Researcher: The target is a STAS/SEC14 domain-containing protein from Sphingomonas: MYTVVPDPIHPLVRIHLSGFFDSAEVAVFWREEQDVARDAFARHGLYDLLIETPGGGPQGQEVLDAFRRIVTESPVKARRIAIVSGSTLLRMQIRRVFVSDTFQVFATTAEAEAWLTSLVADAAATVA

The starting minibinder is: SNPGRRTLMVVIEKVEELPDGSYLETAYRLYLMKDGTERKFLQEAVIRKTKNGFDWFLLSEKEV

Predicted complex (target, then binder):
């Protein structure tokens, strides 16, 4: 089971994932994220992606390869992608698969949101 | 993709791969309707991967 929620105000799409995935679930997730992302991009000109996996652990290579294809092949791309996992092993897996300055993994949602918010709101406030 | 309503949230409950390689999705979807109200539906849809994305075909929906 997973949810895809565009933020009603900010250029942010929030995704909550639970459990282990198979390739069919990844494909459907990809379609749903792209549908919501297209609208977010049309409304804001950009969007960030926050993916929360509170119960997630290490994933099989097939699933990681499918996620890598989503990041590299999606027509609508997030400006920044933050992934939250309490699993040190999953965070290490993700870092090995995704090599990008616009992609970060965090142990907590608070850390992820701080990173995303600082690039959108706090940077502008600091300059002013 | 319905121009009369906008997705506010989708909760994917179940995914089944069909023999032809498409996917049967069971999901709850919350919409902002054209009249400004929010309405929630339980939907069944077929998703097919295409060269440039996906086709999404609504089979049934029931307001919940």
């Amino acid at each position: 089971m997973y949810t895809v929620v565009p933020d009603p105000i900010h250029p942010l799409v929030r995704i909550h994932l639970s459990g282990f995935f198979d390739s069919a679930e990844v494909a459907v997730f990809w379609r749903e994220e792209q549908d919501v992302a297209r609208d977010a991009f049309a409304r804001h000109g950009l969007y960030d992606l926050l993916i929360e996996t509170p119960g997630g652990g290490p994933q099989g290579q097939e699933v990681l390869d499918a996620f890598r294809r989503i990041v590299t092949e999606s027509p609508v791309k997030a400006r920044r992608i933050a992934i939250v996992s309490g699993s040190t092993l999953l965070r290490m897996q993700i870092r090995r698969v995704f090599v990008s300055d616009t992609f970060q993994v965090f142990a907590t949602t608070a850390e992820a949101e701080a990173w995303l918010t600082s690039l959108v709101a706090d940077a502008a406030a600091t300059v002013a | 993709s319905n121009p009369g309503r906008r997705t506010l949230m989708v909760v994917i409950e179940k995914v089944e791969e069909l023999p032809d390689g498409s996917y049967l999705e069971t999901a709850y979807r919350l919409y902002l309707m054209k009249d400004g109200t929010e309405r929630k539906f339980l939907q069944e849809a077929v998703i097919r991967k295409t060269k440039n994305g996906f086709d999404w075909f609504l089979l049934s929906e029931k307001e919940v």

Where do they meet?

Modeller: The binder's first strand pairs with the target's edge strand through backbone hydrogen bonds to Tyr2 and Val4. Its sheet covers a target helix carrying Ala24, Ala27, Val28, Trp30, Arg31 and Glu32. All structures and binding outcomes here are computed predictions, not measurements. Swaps always name binder residues, and the partners they touch belong to the target.

Researcher: The first candidate has Glu13Val and Tyr23Trp. Glu13 grazes the target's Met1, while Tyr23 rests on Ala24, Ala27 and Val28. Does binding rise?

Modeller: No, predicted binding falls. Val13 makes no lasting contact, and Trp23 keeps the alanines but loses Val28. The larger ring may fit this shallow patch poorly, though either swap could be responsible.

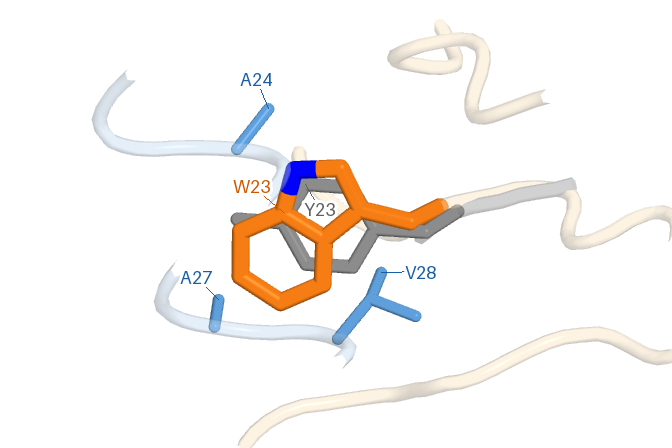
Tyr23Trp beside the target's Ala24, Ala27 and Val28, with the old side chain gray, the new one orange and target residues blue. The close-ups each come from a single predicted structure, whose polar contacts are dashed; some don't hold up in repeat predictions, and the text doesn't count them.

Researcher: Imagine the baseline with only Glu13Arg and Phe54Ile. Glu13 brushes Met1, and Phe54 lies against Trp30 and Arg31. How would affinity compare?

Modeller: Predicted affinity is lower. Both replacements keep the same partners, so the contacts don't explain it. Isoleucine may lack the flat face that suits tryptophan and arginine.

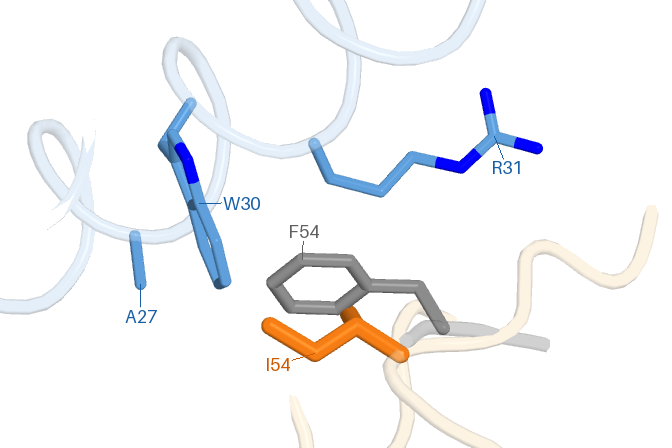
Phe54Ile with the target's Ala27, Trp30 and Arg31.

Researcher: Should Tyr23Ala with Phe54Trp be avoided? Tyr23 covers Ala24, Ala27 and Val28, and Phe54 meets Trp30 and Arg31.

Modeller: Yes, modelled binding drops. Ala23 hardly reaches the helix, and Trp54 trades Arg31 for Ala27. Both changes plausibly leave the helix less well covered.

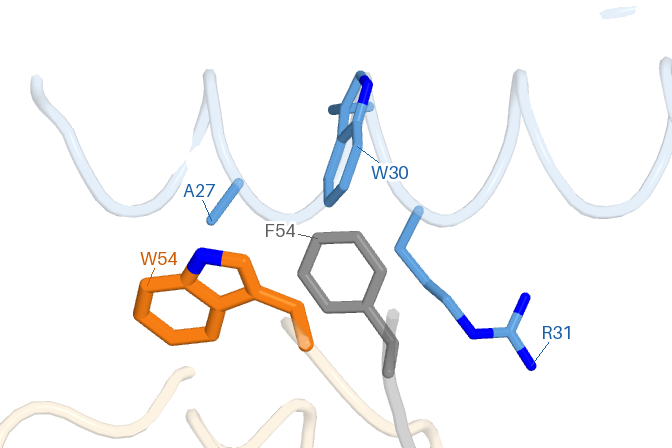
Phe54Trp near the target's Ala27, Trp30 and Arg31.

Researcher: Ile12 hydrogen-bonds to Tyr2 through its backbone and packs against Tyr2, Val28 and Glu32. Lys49 skims Trp30. What is the expected effect of Ile12Leu with Lys49Tyr?

Modeller: It is expected to diminish binding greatly. No reliable pose emerges, so there are no contacts to read. Isoleucine's branching near the backbone favors strands, which may matter here, but Tyr49 could equally be the cause.

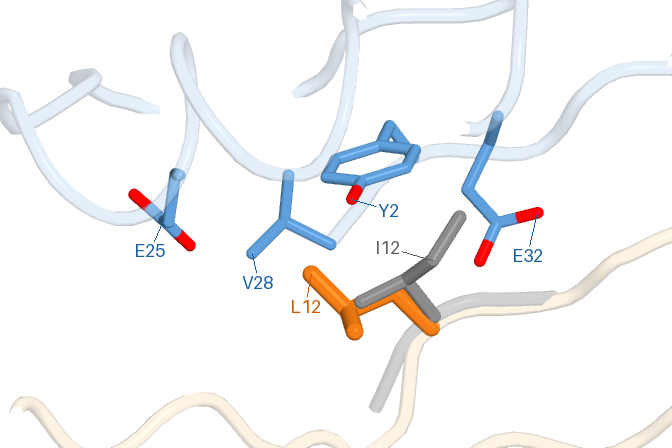
Ile12Leu among the target's Tyr2, Glu25, Val28 and Glu32.

Researcher: In which direction do Lys49Arg and Trp56Phe push binding? Lys49 only grazes Trp30, and Trp56 leans on Arg31.

Modeller: Upward in the prediction, and this becomes the baseline. Arg49 packs against Trp30 and forms a salt bridge with Glu73, despite the like charge of nearby Arg69. Phe56 keeps Arg31. Arginine's reach may help, but the swaps share the credit.

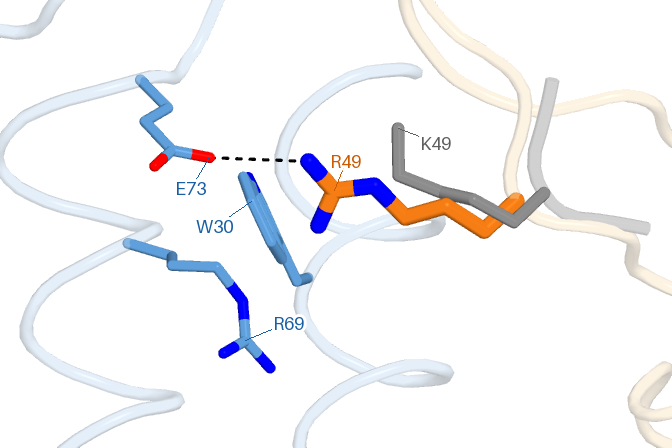
Lys49Arg with the target's Trp30, Arg69 and Glu73.

Researcher: Are Arg29Leu and Arg49Lys likely to make the binder stickier? Arg29 pairs with Glu32 near Arg31, and Arg49 engages Trp30 and Glu73.

Modeller: No, it is predicted to be far less sticky, with no dependable pose. Leucine cannot form a salt bridge, so the target's Glu32 presumably loses a partner, while the earlier change at binder position 49 is also undone.

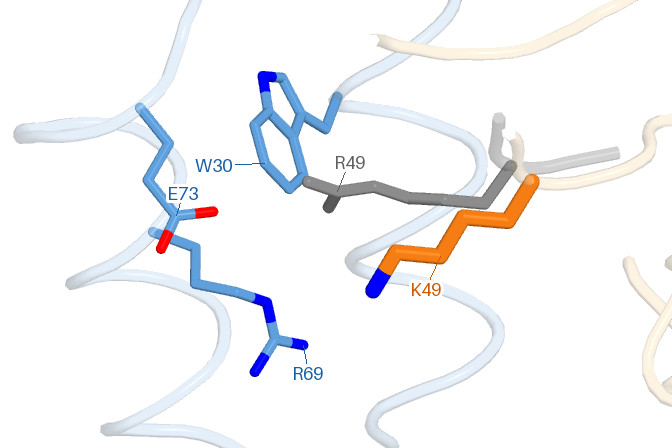
Arg49Lys, laid onto the earlier design's pose, beside the target's Trp30, Arg69 and Glu73.

Researcher: On the pairing strand, Met9 touches Val5, and Val11 touches Met1 and Thr3. Does binding rise after Met9Leu and Val11Thr?

Modeller: No, computed binding falls. Thr11 keeps both partners, whereas Leu9 shifts from Val5 to Thr3. Methionine's longer, flexible chain may reach Val5 better, although that swap isn't isolated.

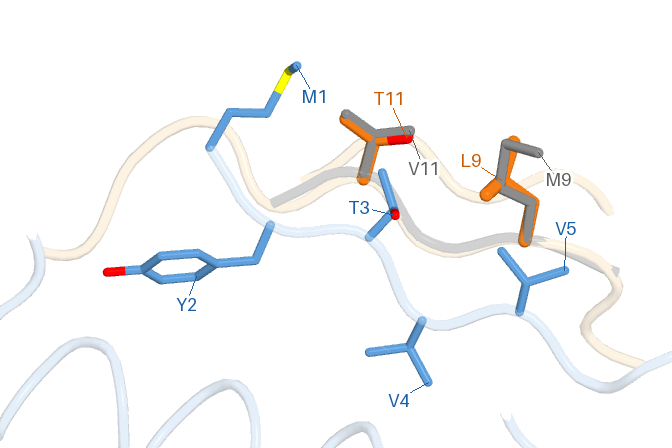
Met9Leu and Val11Thr along the target's Met1 to Val5.

Researcher: Suppose only Arg29Lys and Phe57Asn change. Arg29 bridges to Glu32 beside Arg31, and Phe57 has no stable target contact. How does affinity compare?

Modeller: Predicted affinity is higher, so both swaps join the baseline. Lys29 keeps the salt bridge, Asn57 stays off the target, and the binder's Glu25 now packs against Glu32. The slimmer lysine may fit this charged cluster better, or Asn57 may act indirectly.

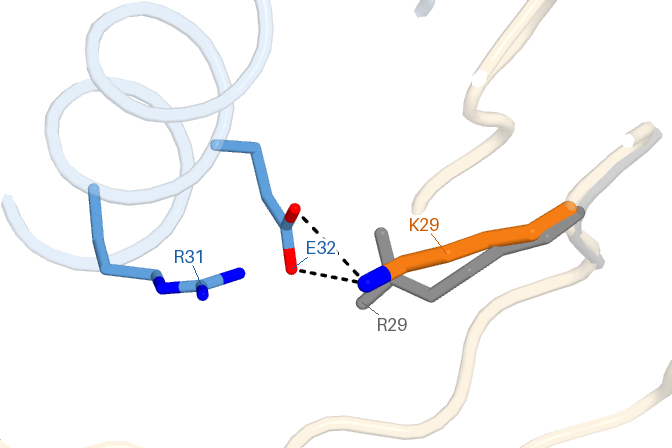
Arg29Lys beside the target's Arg31 and Glu32.

Researcher: Should Ile12Arg with Glu25Phe be avoided? Ile12 now sits among Tyr2, Val28, Phe29 and Glu32, and the binder's Glu25 touches Val28 and Glu32.

Modeller: Yes, predicted binding drops sharply, and the pose becomes uncertain. A charge in that largely hydrophobic pocket is probably costly, and a bulky ring nearby could add crowding.

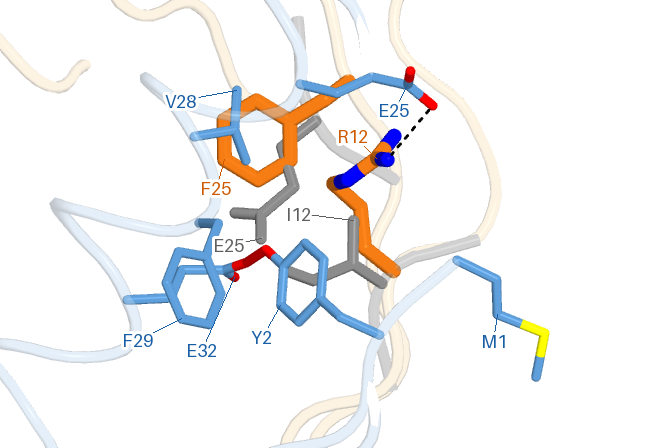
Ile12Arg and Glu25Phe near the target's Tyr2, Val28, Phe29 and Glu32.

Researcher: What should we expect from Lys29Arg with Arg49Lys? Lys29 pairs with Glu32, and Arg49 contacts Trp30 and Glu73.

Modeller: They are expected to diminish binding. Arg29 retains its bridge, but Lys49 has no persistent contact. Both charges are preserved, which suggests that side-chain shape matters too.

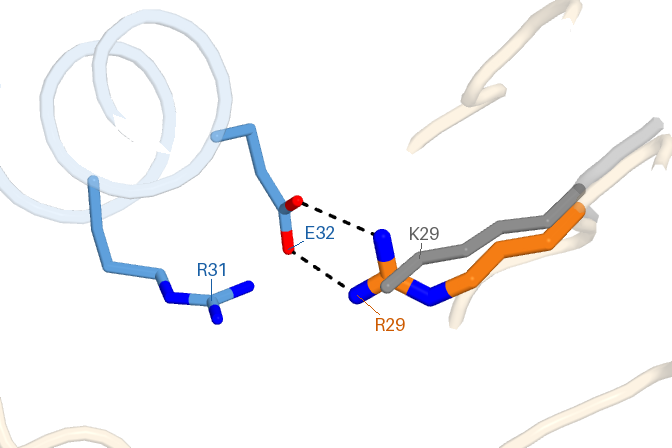
Lys29Arg next to the target's Arg31 and Glu32.

Researcher: Which way do Pro3Lys and Val11Thr push binding? Pro3 is in a loop with no regular target contact, and Val11 rests on Met1 and Thr3.

Modeller: Upward, by prediction, and both are carried forward. Lys3 stays clear of the target and Thr11 keeps valine's partners. The binder's Asn2 gains a hydrogen bond to Asp35, while Ile12 loses Glu32. Removing proline may free the loop to reach Asp35. Val11Thr also appeared in a weaker candidate, so its own contribution is unclear.

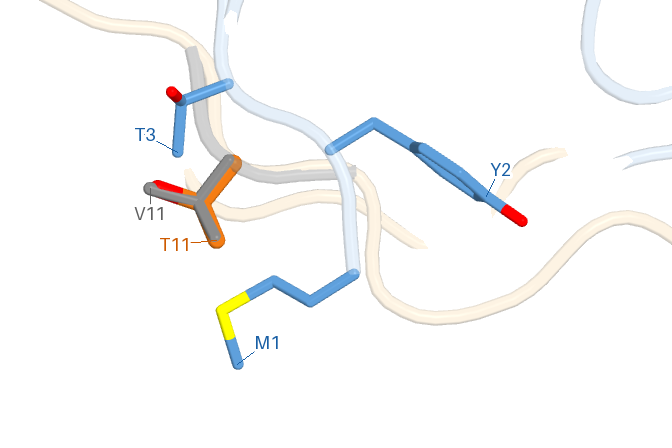
Val11Thr against the target's Met1, Tyr2 and Thr3.

Researcher: Would Ile47Asn and Phe54Met make it stickier? Ile47 packs against Val28 and Arg31, and Phe54 now spans Ala27, Trp30 and Arg31.

Modeller: No, it is predicted to be less sticky. Asn47 keeps Val28 and hydrogen-bonds to Arg31, but Met54 loses Trp30, and the binder's Tyr23 loses Ala27. The new polar bond apparently cannot repay the lost packing.

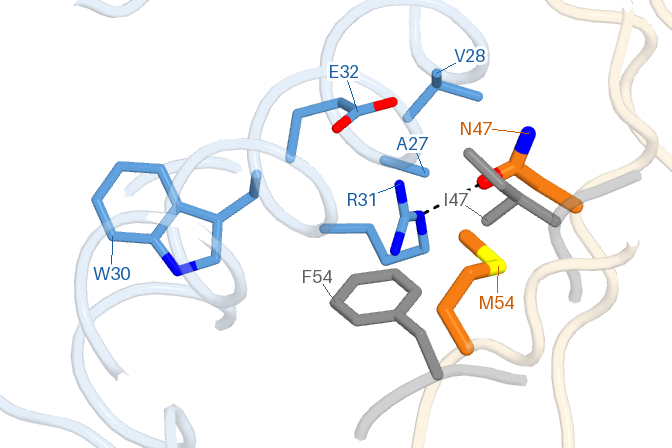
Ile47Asn and Phe54Met near the target's Ala27, Val28, Trp30 and Arg31.

Researcher: Does binding rise with Lys29Arg and Arg49Lys on this baseline? Lys29 still bridges to Glu32, but Arg49 now merely lies near Arg69.

Modeller: No, modelled binding falls again. Arg29 keeps the bridge, and Lys49 even packs against Trp30, so the contacts don't account for it. Since this baseline lacks the Glu73 bridge, that bond cannot be the whole explanation for the pair's results.

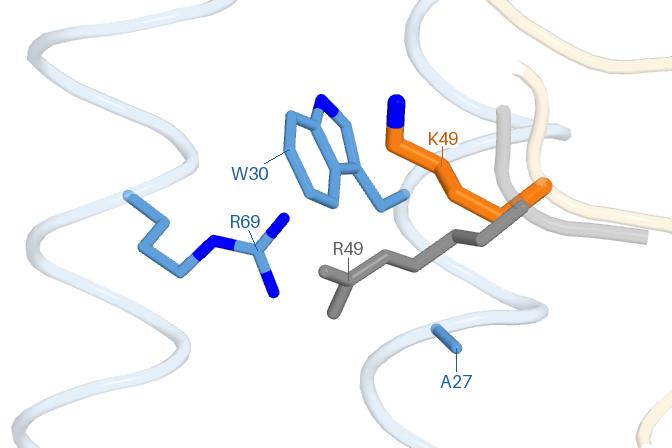
Arg49Lys with the target's Ala27, Trp30 and Arg69.

Researcher: Picture just Arg49Lys and Phe54Trp. Arg49 is close to Arg69, and Phe54 covers Ala27, Trp30 and Arg31. How would affinity compare?

Modeller: Predicted affinity is much lower. Lys49 holds no steady contact, and Trp54 loses Trp30. In both candidates containing it, Trp54 misses part of this patch, suggesting that a bigger ring fits less well.

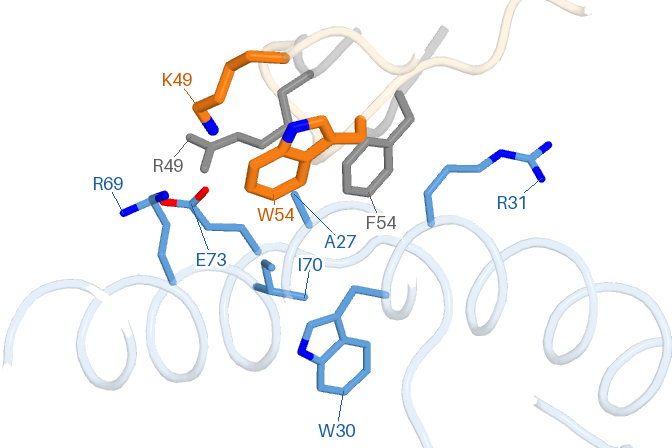
Arg49Lys and Phe54Trp near the target's Ala27, Trp30, Arg31, Arg69 and Glu73.

Researcher: Should we avoid Glu25Ser with Lys29Thr? The binder's Glu25 packs against Val28 and the like-charged Glu32, while Lys29 pairs with Glu32.

Modeller: Yes, computed binding drops steeply. Ser25 keeps only Val28, Thr29 no longer engages the target, and the binder's Asn2 loses its bond to Asp35. Removing a possible repulsion seems not to compensate for abandoning Glu32.

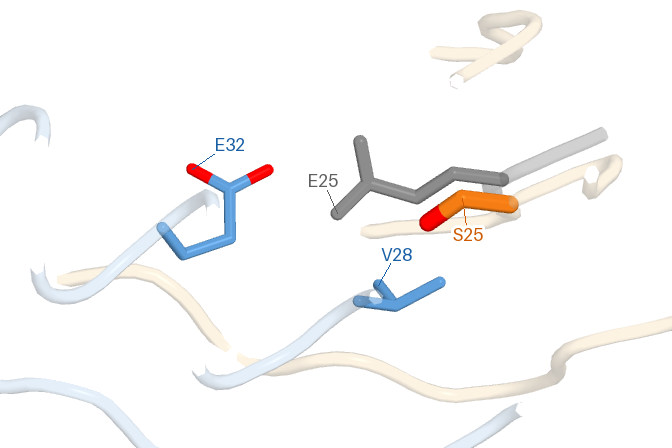
Glu25Ser beside the target's Val28 and Glu32.

Researcher: What effect is expected from Thr11Lys and Lys29Arg? Thr11 touches Met1 and Thr3, and Lys29 bridges to Glu32.

Modeller: They are expected to weaken binding. Both keep their partners, and the binder's Ile12 regains Glu32, so the contacts offer no explanation. Lysine may support the strand less well than branched threonine, but every return to Arg29 has also accompanied a predicted loss.

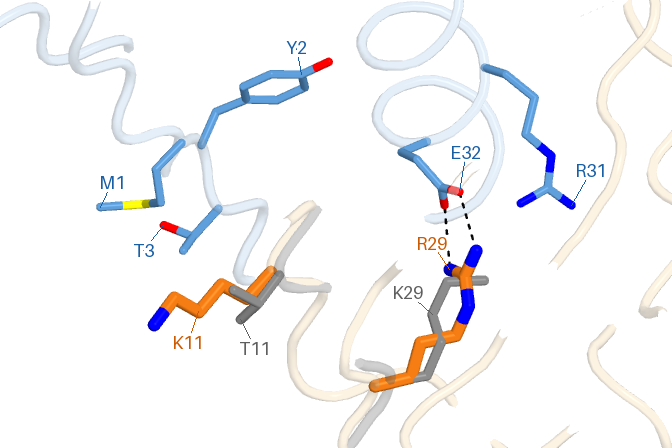
Thr11Lys and Lys29Arg with the target's Met1, Thr3, Arg31 and Glu32.

Researcher: In which direction do Tyr23Asp and Phe54Leu move binding? Tyr23 lies over Ala24, Ala27 and Val28, and Phe54 over Ala27, Trp30 and Arg31.

Modeller: Far downward in the model. Leu54 keeps its partners, but Asp23 retains only Ala24, and the binder's Asn2 lets go of Asp35. A short, charged side chain probably covers this nonpolar patch poorly.

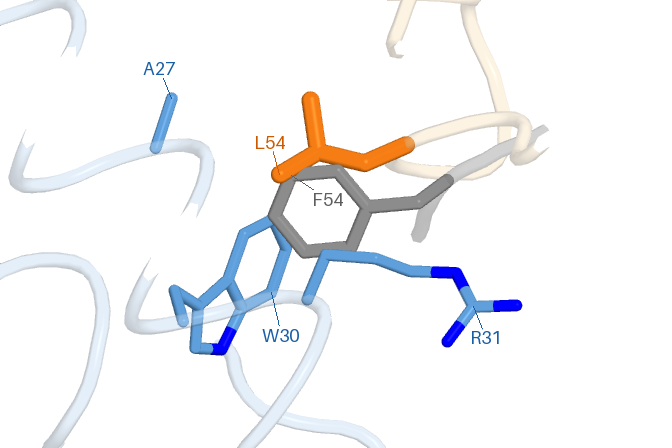
Phe54Leu against the target's Ala27, Trp30 and Arg31.

Researcher: Are Tyr23Arg and Ile47Gln likely to make it stickier? Both old residues pack against Val28, with Tyr23 also on Ala24 and Ala27, and Ile47 on Arg31.

Modeller: No, it is predicted to be much less sticky, and no convincing pose forms. The likely cost is surrounding the target's hydrophobic Val28 with polar groups.

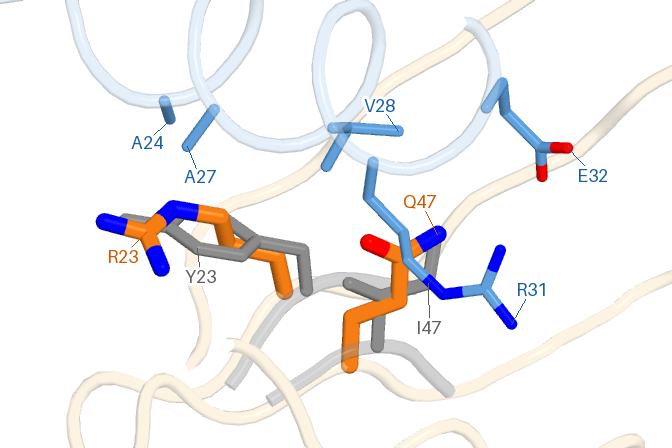
Tyr23Arg and Ile47Gln around the target's Ala24, Ala27, Val28 and Arg31.

Researcher: Does binding rise after Ile12Arg and Phe54Tyr? Ile12 nestles against Tyr2, Val28 and Phe29, and Phe54 against Ala27, Trp30 and Arg31.

Modeller: No, predicted binding falls a long way. Arg12 keeps the backbone bond to Tyr2 and gains a salt bridge with the target's Glu25, but leaves Val28 and Phe29. Tyr54 keeps only Ala27. The binder's own Glu25 gains a hydrogen bond to Tyr2, while Thr11 loses Met1 and Ile47 loses Arg31. Again, polar gains appear not to replace packing.

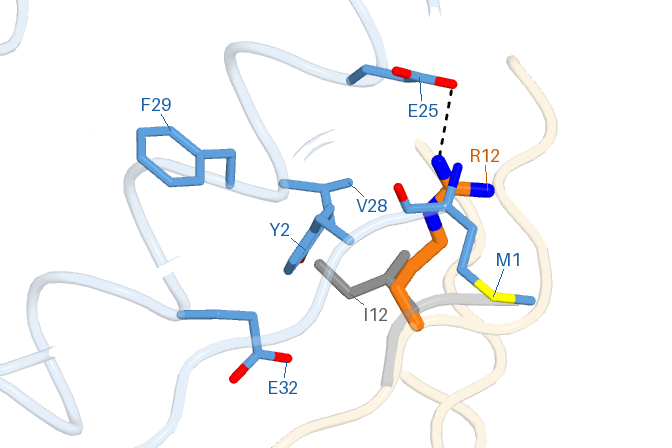
Ile12Arg among the target's Tyr2, Glu25, Val28 and Phe29.

Researcher: Which design is best overall?

Modeller: The one carrying Pro3Lys, Val11Thr, Arg29Lys, Lys49Arg, Trp56Phe and Phe57Asn. It is predicted to bind far better than the start, with a confidently modelled interface. Its sequence is: SNKGRRTLMVTIEKVEELPDGSYLETAYKLYLMKDGTERKFLQEAVIRRTKNGFDFNLLSEKEV

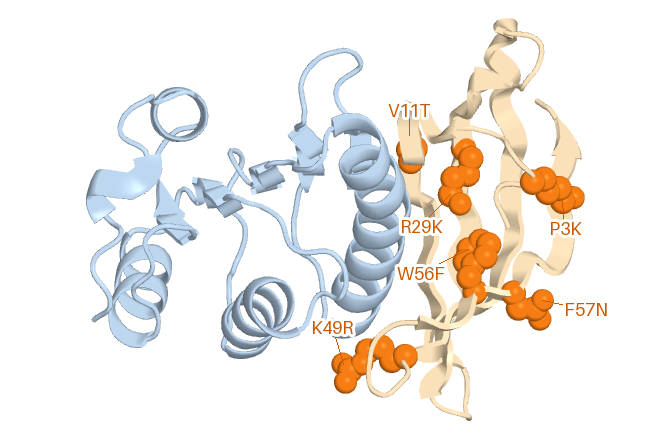
The whole final complex, with the target pale blue, the binder pale orange and side chains that differ from the start as orange spheres.

Researcher: What does this target want from a binder?

Modeller: The predictions favor strand pairing backed by close hydrophobic packing on the helix. The binder's Val10 and Ile12 bond to the backbone of the target's Val4 and Tyr2, with Met9 and a small, branched Thr11 alongside. Ile12 fills the pocket by Val28 and Phe29, Tyr23 covers the alanine patch, and Ile47 meets Val28 and Arg31. Phenylalanine suits binder position 54, against Trp30 and Arg31, and is retained at 56.

Among polar binder residues, they favor Lys29 facing the target's Glu32, with Glu25 nearby, and Arg49, though its contacts vary. They disfavor charged or polar replacements at 12, 23 and 47, losing the positive charge at 29, and every alternative tried at 54. Because all swaps came in pairs, these single-position preferences remain inferences.